A nanobody facing this site on the Hypp6079 protein has a mixed chemical problem to solve. The surface is mostly helical, and its hydrophobic side chains lie among lysines, an arginine and an aspartate. The binder has to cover the greasy parts while leaving the charged groups either a partner or access to water.

Target sequence: MSKRLHRHADCLRVLSKANPKLRKAILSSVPNDLLKSICDCSHNVLSGNIRLTPGQKRGLSRHKNTLRQLSNKKIPLSRKRRTLIQKGGFLSLLLSPIISAITSLFGGRK

Starting nanobody (VHH): QVQLQESGGGLVQAGGSLRLSCAASGNISGIAFMGWYRQAPGKEREFVAGILRRGTLYADSVKGRFTISRDNAKNTVYLQMNSLKPEDTAVYYCAAFDEDTTDEYWGQGTQVTVSS

Here is the predicted structure of the unmutated complex.
């Protein structure tokens, strides 16, 4: 699990659970380093590094092109930010398994 | 249940400063985000600044002028507002998000009025 993901775990946890209004507000304001951590989540899921339930896998497969865009380092972060703000409804599907993995490594709840 | 109590609003001249406070009480162990929103008459409520367990967030319109901070001993979040402009005139609301219950809490609001 990358150091960037651990650094931003608190914000990622809020993003995974927040309603659309709070989620869009946070995404519009966060520094690039946090956006990169979301991109890291996409990379880890696409690479098979995160255990997913069958339902999570089905849900995320509908967003495969967006996940590939987020993982593509050639796409500017400003475009990725706009995509996340406009299409961020999938973030709970993406971030929840990552947060579970982070929580288990730190011995926390959930 | 979490209760949020805002204070510190008022009337100030352009270029002036105000400090808003939001005291949280009740079962606050799950609170992962506290922040400020504002609503001007006839407009939608917009995000101003927020504080996480680690890290802070600011709307572009207030970066460099407003500072959010927290006193953990008092469970209170502050918004220091400097270089105020008439455009900052609004009712400011404190909000909190409990990551365990997914509940959101809102204060009653405090009026900030910046005269030109």
């Amino acid at each position: 699990m990358s150091k960037r993901l651990h650094r931003h775990a608190d914000c990622l946890r809020v993003l995974s659970k927040a309603n659309p209004k709070l989620r869009k507000a946070i995404l519009s304001s966060v520094p690039n380093d946090l956006l990169k951590s979301i991109c890291d989540c996409s990379h880890n899921v696409l690479s098979g590094n995160i255990r997913l339930t069958p339902g999570q896998k089905r849900g995320l497969s509908r967003h495969k092109n967006t996940l590939r865009q987020l993982s593509n380092k050639k796409i500017p972060l400003s475009r990725k930010r706009r995509t996340l703000i406009q299409k961020g409804g999938f973030l709970s599907l993406l971030l929840s398994p990552i947060i579970s993995a982070i929580t288990s490594l730190f011995g926390g709840r959930k | 249940q979490v209760q949020l109590q805002e204070s510190g609003g008022g009337l100030v001249q352009a270029g002036g400063s105000l400090r808003l406070s939001c005291a949280a009480s009740g079962n606050i162990s799950g609170i992962a985000f506290m922040g400020w929103y504002r609503q001007a008459p006839g407009k939608e409520r917009e995000f101003v600044a927020g504080i996480l367990r680690r890290g802070t967030l600011y709307a572009d319109s207030v970066k460099g002028r407003f500072t959010i901070s927290r006193d953990n001993a008092k469970n209170t979040v502050y918004l220091q507002m400097n270089s105020l402009k008439p455009e900052d005139t609004a009712v400011y609301y404190c909000a909190a998000f409990d990551e365990d219950t997914t509940d959101e809490y809102w204060g009653q609001g405090t009026q900030v009025t910046v005269s030109s």

Numbering runs sequentially along each chain, without an antibody scheme. Every structure here is computed, and any effect on binding is a prediction rather than a measurement. Each round makes one swap in the working design, meaning the best one so far.

Round 1 tries p.Leu57Lys in CDR2, and the modelled interaction gets much weaker. The binder's Leu57 rests against target Ile26, Ser29 and Val30, whereas the lysine variant cannot be placed reliably. Putting a charge on this largely nonpolar patch probably costs hydration without offering a partner in return.

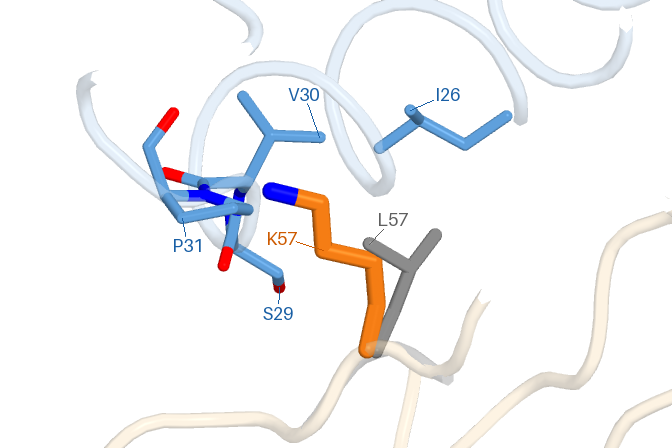
The p.Leu57Lys swap near target Ile26, Ser29, Val30 and Pro31, with the old side chain gray, the new one orange and target residues blue. Throughout, dashed lines are the polar contacts of just the one model drawn; some don't hold up in repeat predictions, and the text doesn't count them.

In round 2, p.Glu99Tyr in CDR3 is predicted to be very harmful. Glu99 lies against target Arg13, forms a salt bridge with it and has a backbone hydrogen bond with target Lys17. With tyrosine, the binding mode becomes uncertain. A neutral ring is presumably a poor substitute for a carboxylate among these basic residues.

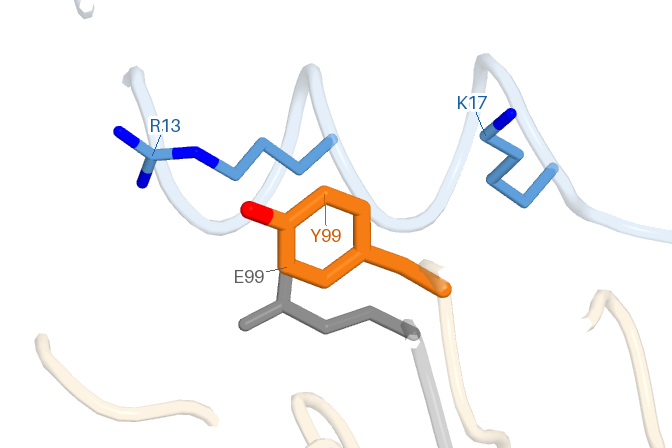
The p.Glu99Tyr swap with target Arg13 and Lys17.

Round 3 brings p.Arg53Gly in CDR2, which gives a poorer predicted binder. Arg53 leans on target Asp10, and the glycine variant has no dependable placement. Glycine removes both the side chain and its positive charge, and may also loosen the loop.

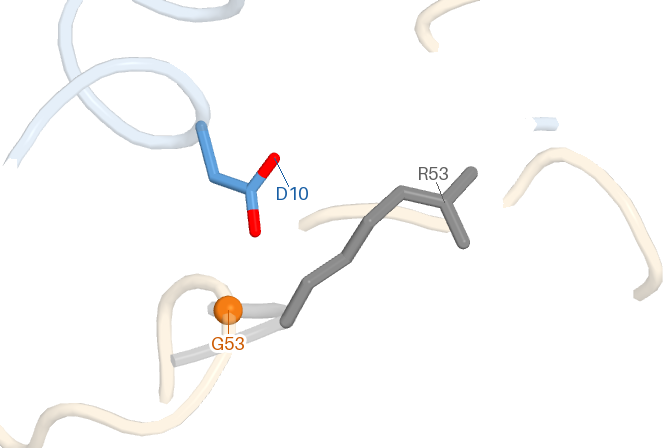
The p.Arg53Gly swap beside target Asp10.

With p.Phe97Leu in round 4, the modelled interaction gets weaker. Phe97, in CDR3, covers target Val14, Ala18, Leu22 and part of Lys17. Leucine is still hydrophobic, but the model no longer settles on a complex, which suggests that the ring's breadth or shape matters too.

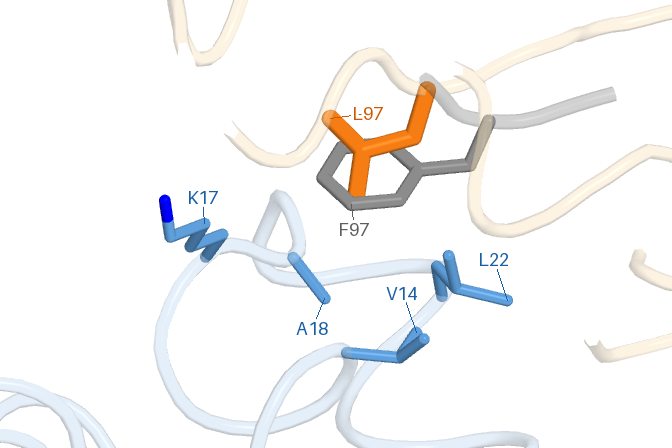
The p.Phe97Leu swap among target Val14, Lys17, Ala18 and Leu22.

Round 5 tests p.Leu57Val, and the result is a far poorer predicted binder. Leucine's contacts with target Ile26, Ser29 and Val30 give way to an uncertain arrangement. Valine adds no charge, but it is shorter and branches next to the backbone. Together with the lysine result, this suggests a need for both nonpolar character and reach.

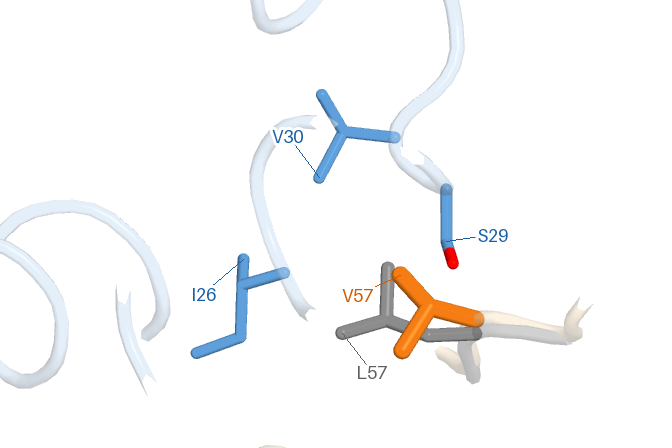
The p.Leu57Val swap with target Ile26, Ser29 and Val30.

In round 6, p.Arg54Phe in CDR2 makes the modelled interaction much weaker. Arg54 is linked to target Asp10 by a backbone hydrogen bond, and the phenylalanine variant yields no trustworthy complex. A backbone bond could in principle survive a swap, so that contact alone doesn't explain the loss. Removing positive charge near the aspartate may contribute.

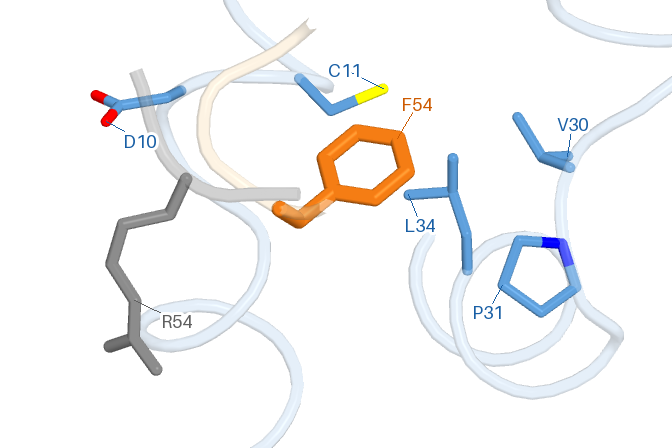
The p.Arg54Phe swap with target Asp10, Cys11, Val30, Pro31 and Leu34.

Round 7 tries p.Arg53Lys, which is predicted to be harmless but no help, so the working design keeps arginine. Where arginine presses against target Asp10, lysine only grazes it. Since glycine does worse, a long, positive side chain may matter more here than snug contact.

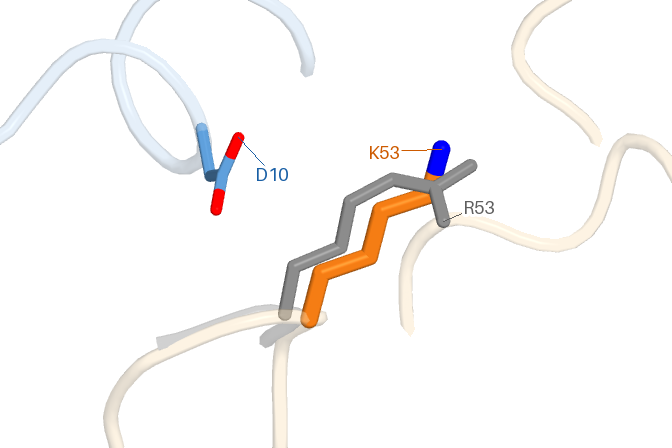
The p.Arg53Lys swap beside target Asp10.

Round 8's swap, p.Arg54Met, is predicted to be harmful. The arginine's backbone hydrogen bond with target Asp10 is again replaced by a placement too doubtful to interpret. Methionine is long and flexible like arginine, which may be why it costs less than phenylalanine, but it also lacks the charge.

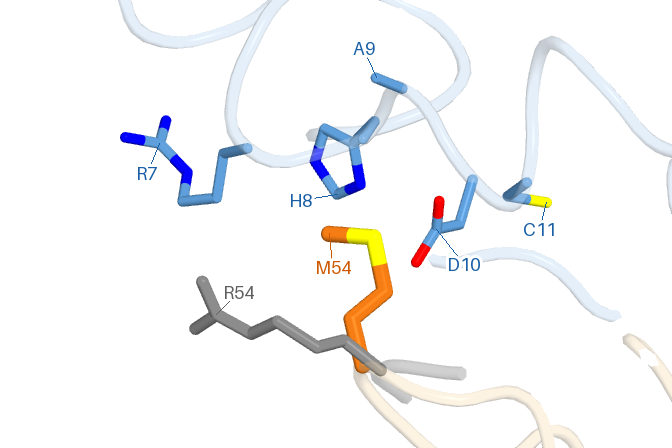
The p.Arg54Met swap along target Arg7, His8, Ala9, Asp10 and Cys11.

Round 9 makes p.Phe33Ile in CDR1, and the modelled interaction gets stronger. Phe33 sits against target Val14 and Leu22, while isoleucine only brushes them, so more contact at this position cannot be the reason. Binder Phe97 uses the same residues, and a smaller neighbour may let the surfaces settle together more easily. Ile33 joins the working design.

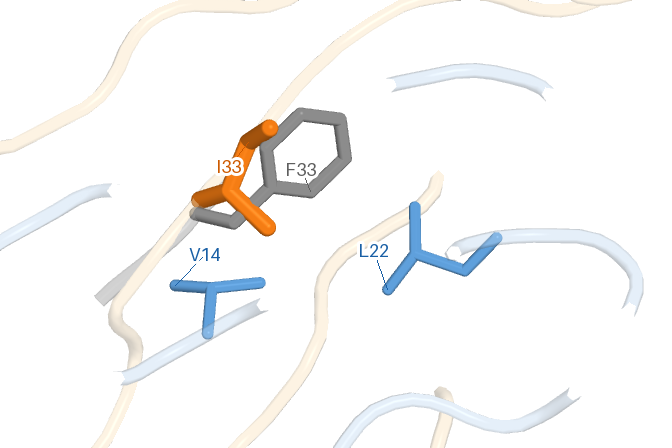
The p.Phe33Ile swap with target Val14 and Leu22.

In round 10, p.Glu99Gln produces a much poorer predicted binder. Glutamate still has its salt bridge to target Arg13 and backbone hydrogen bond with Lys17, whereas the glutamine variant cannot be positioned with confidence. Glutamine nearly matches glutamate in size and shape, so this result and the tyrosine one both point to the negative charge.

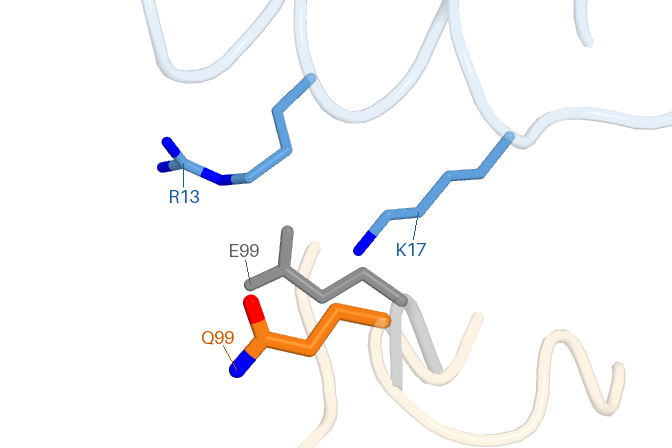
The p.Glu99Gln swap with target Arg13 and Lys17.

Round 11 tests p.Phe97Gln, predicted to be severely harmful. The ring's contacts with target Val14, Lys17, Ala18 and Leu22 have no reliable counterpart in the variant. Leucine at least keeps the hydrophobicity, while glutamine gives up that as well as the ring, plausibly explaining its larger penalty.

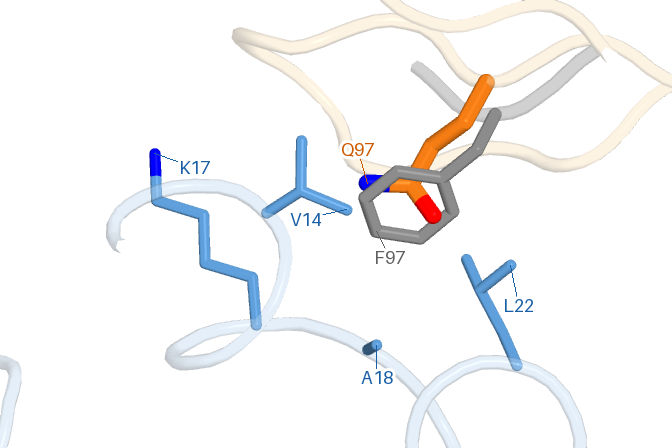
The p.Phe97Gln swap among target Val14, Lys17, Ala18 and Leu22.

Round 12 repeats p.Arg54Phe, now alongside Ile33, and the modelled interaction gets far weaker. In this working design, Arg54 forms a salt bridge with target Asp10. Phenylalanine cannot make that pair and leaves the complex unresolved, which supports the charge explanation.

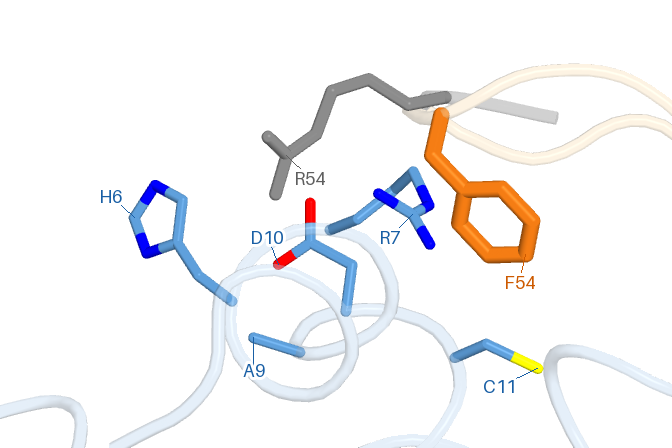
The p.Arg54Phe swap with target His6, Arg7, Ala9, Asp10 and Cys11.

With p.Thr102Tyr in CDR3, round 13 gives a far poorer predicted binder. Thr102 by now makes only glancing contact with target Lys17, and the tyrosine variant has no convincing placement. Losing so light a contact hardly accounts for the result. The ring may crowd the interface or disturb the loop.

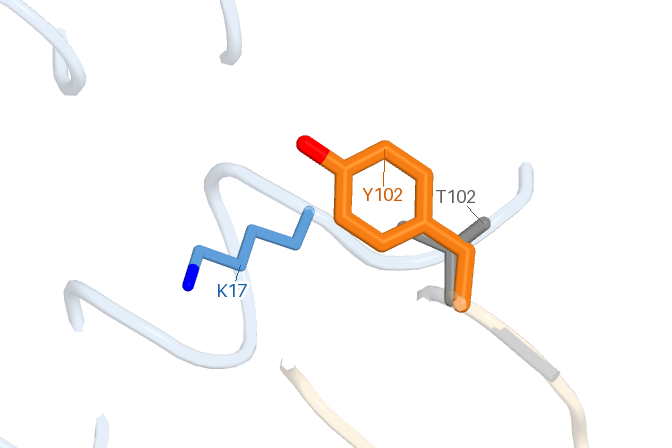
The p.Thr102Tyr swap beside target Lys17.

Round 14 tries p.Arg54Tyr, and it is predicted to be very harmful. The salt bridge to target Asp10 is lost, and no credible arrangement takes its place. Tyrosine's hydroxyl can donate a hydrogen bond, but that apparently cannot replace the positive charge missing from every substitute tried here.

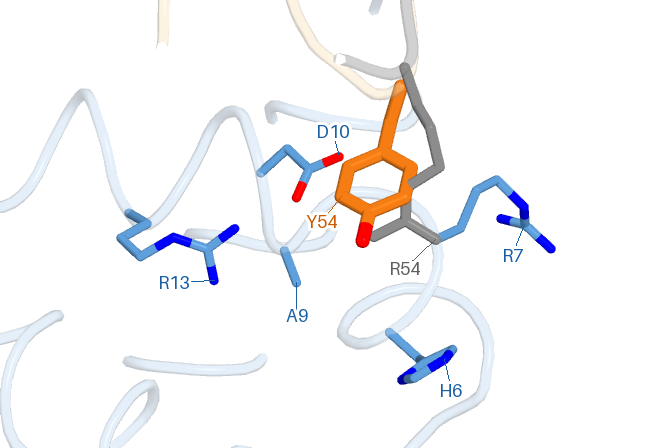
The p.Arg54Tyr swap with target His6, Arg7, Ala9, Asp10 and Arg13.

In round 15, p.Tyr58Gln in CDR2 makes the modelled interaction much stronger. Tyr58 hardly reaches target Ser29, and Gln58 just skims target Pro31, so the swapped residue's own contacts explain little. The gains appear in the binder's framework, where Tyr37 now meets target Leu22 and Ile26, and Glu46 meets Ser29. Removing the ring probably lets the nanobody seat itself more fully. Gln58 is carried forward with Ile33.

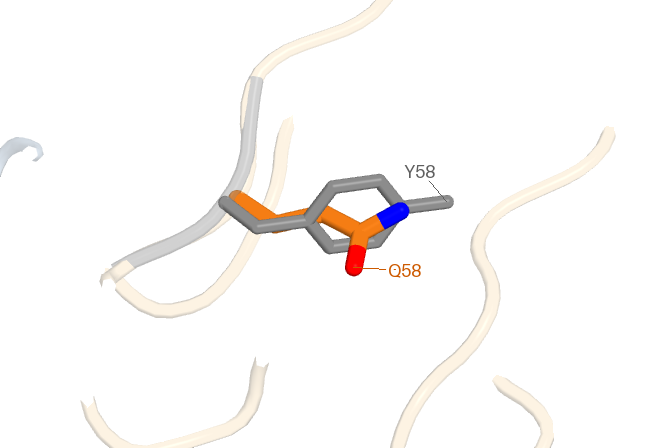
The p.Tyr58Gln swap, with the old binder laid onto the new pose and no target residue near enough to draw.

Round 16 applies p.Leu57Lys to this working design and yields a much poorer predicted binder. Leu57 now nestles against target Cys11, Pro31 and Leu34. The lysine variant docks differently, with Lys57 only skirting target His43, Asn44, Asn49 and the stretch from Phe106 to Arg109. As before, a charge seems ill suited to leucine's nonpolar surroundings.

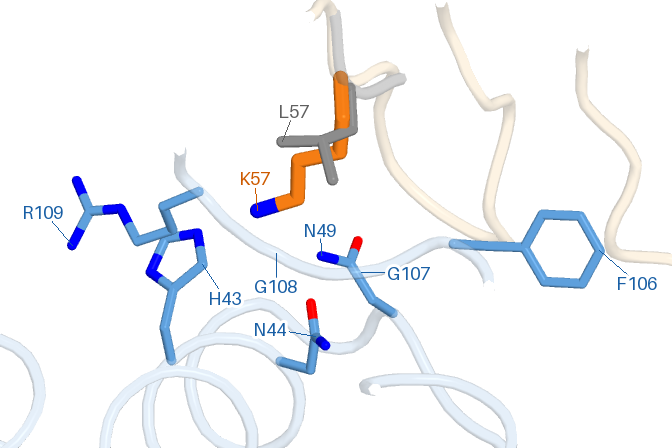
The p.Leu57Lys swap, with the old binder laid onto the new pose, near target His43, Asn44, Asn49 and Phe106 to Arg109.

The best design overall comes from round 15 and carries p.Phe33Ile and p.Tyr58Gln. It is a far better predicted binder than the start, and its interface is modelled with confidence.

Final sequence: QVQLQESGGGLVQAGGSLRLSCAASGNISGIAIMGWYRQAPGKEREFVAGILRRGTLQADSVKGRFTISRDNAKNTVYLQMNSLKPEDTAVYYCAAFDEDTTDEYWGQGTQVTVSS

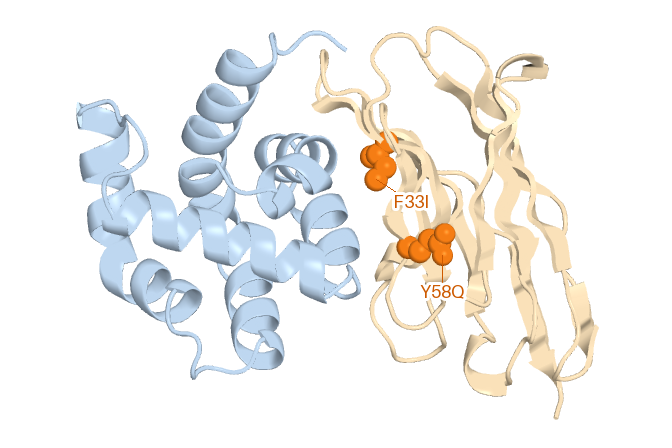
The whole final complex, with the target pale blue, the binder pale orange and the changed side chains as orange spheres.

For this target, the predictions favor a hydrophobic centre with matched charges around it. On the binder, position 97 does best with a broad nonpolar ring over target Val14, Ala18 and Leu22, and position 57 with leucine reaching Cys11, Pro31 and Leu34. Position 54 calls for arginine opposite target Asp10, while 53 accepts arginine or lysine. Position 99 favors a negative charge, which pairs with target Arg13 early on and Lys17 in the final model.

Binder Tyr37, Phe47 and Trp106 extend the cover across target Leu22, Ala25, Ile26 and Val30, though no swap tests them. At binder positions 33 and 58, isoleucine and glutamine are preferred to the original rings. The predictions argue against neutralizing 54 or 99, shortening or charging 57, shrinking 97 or making it polar, and placing glycine at 53 or tyrosine at 102.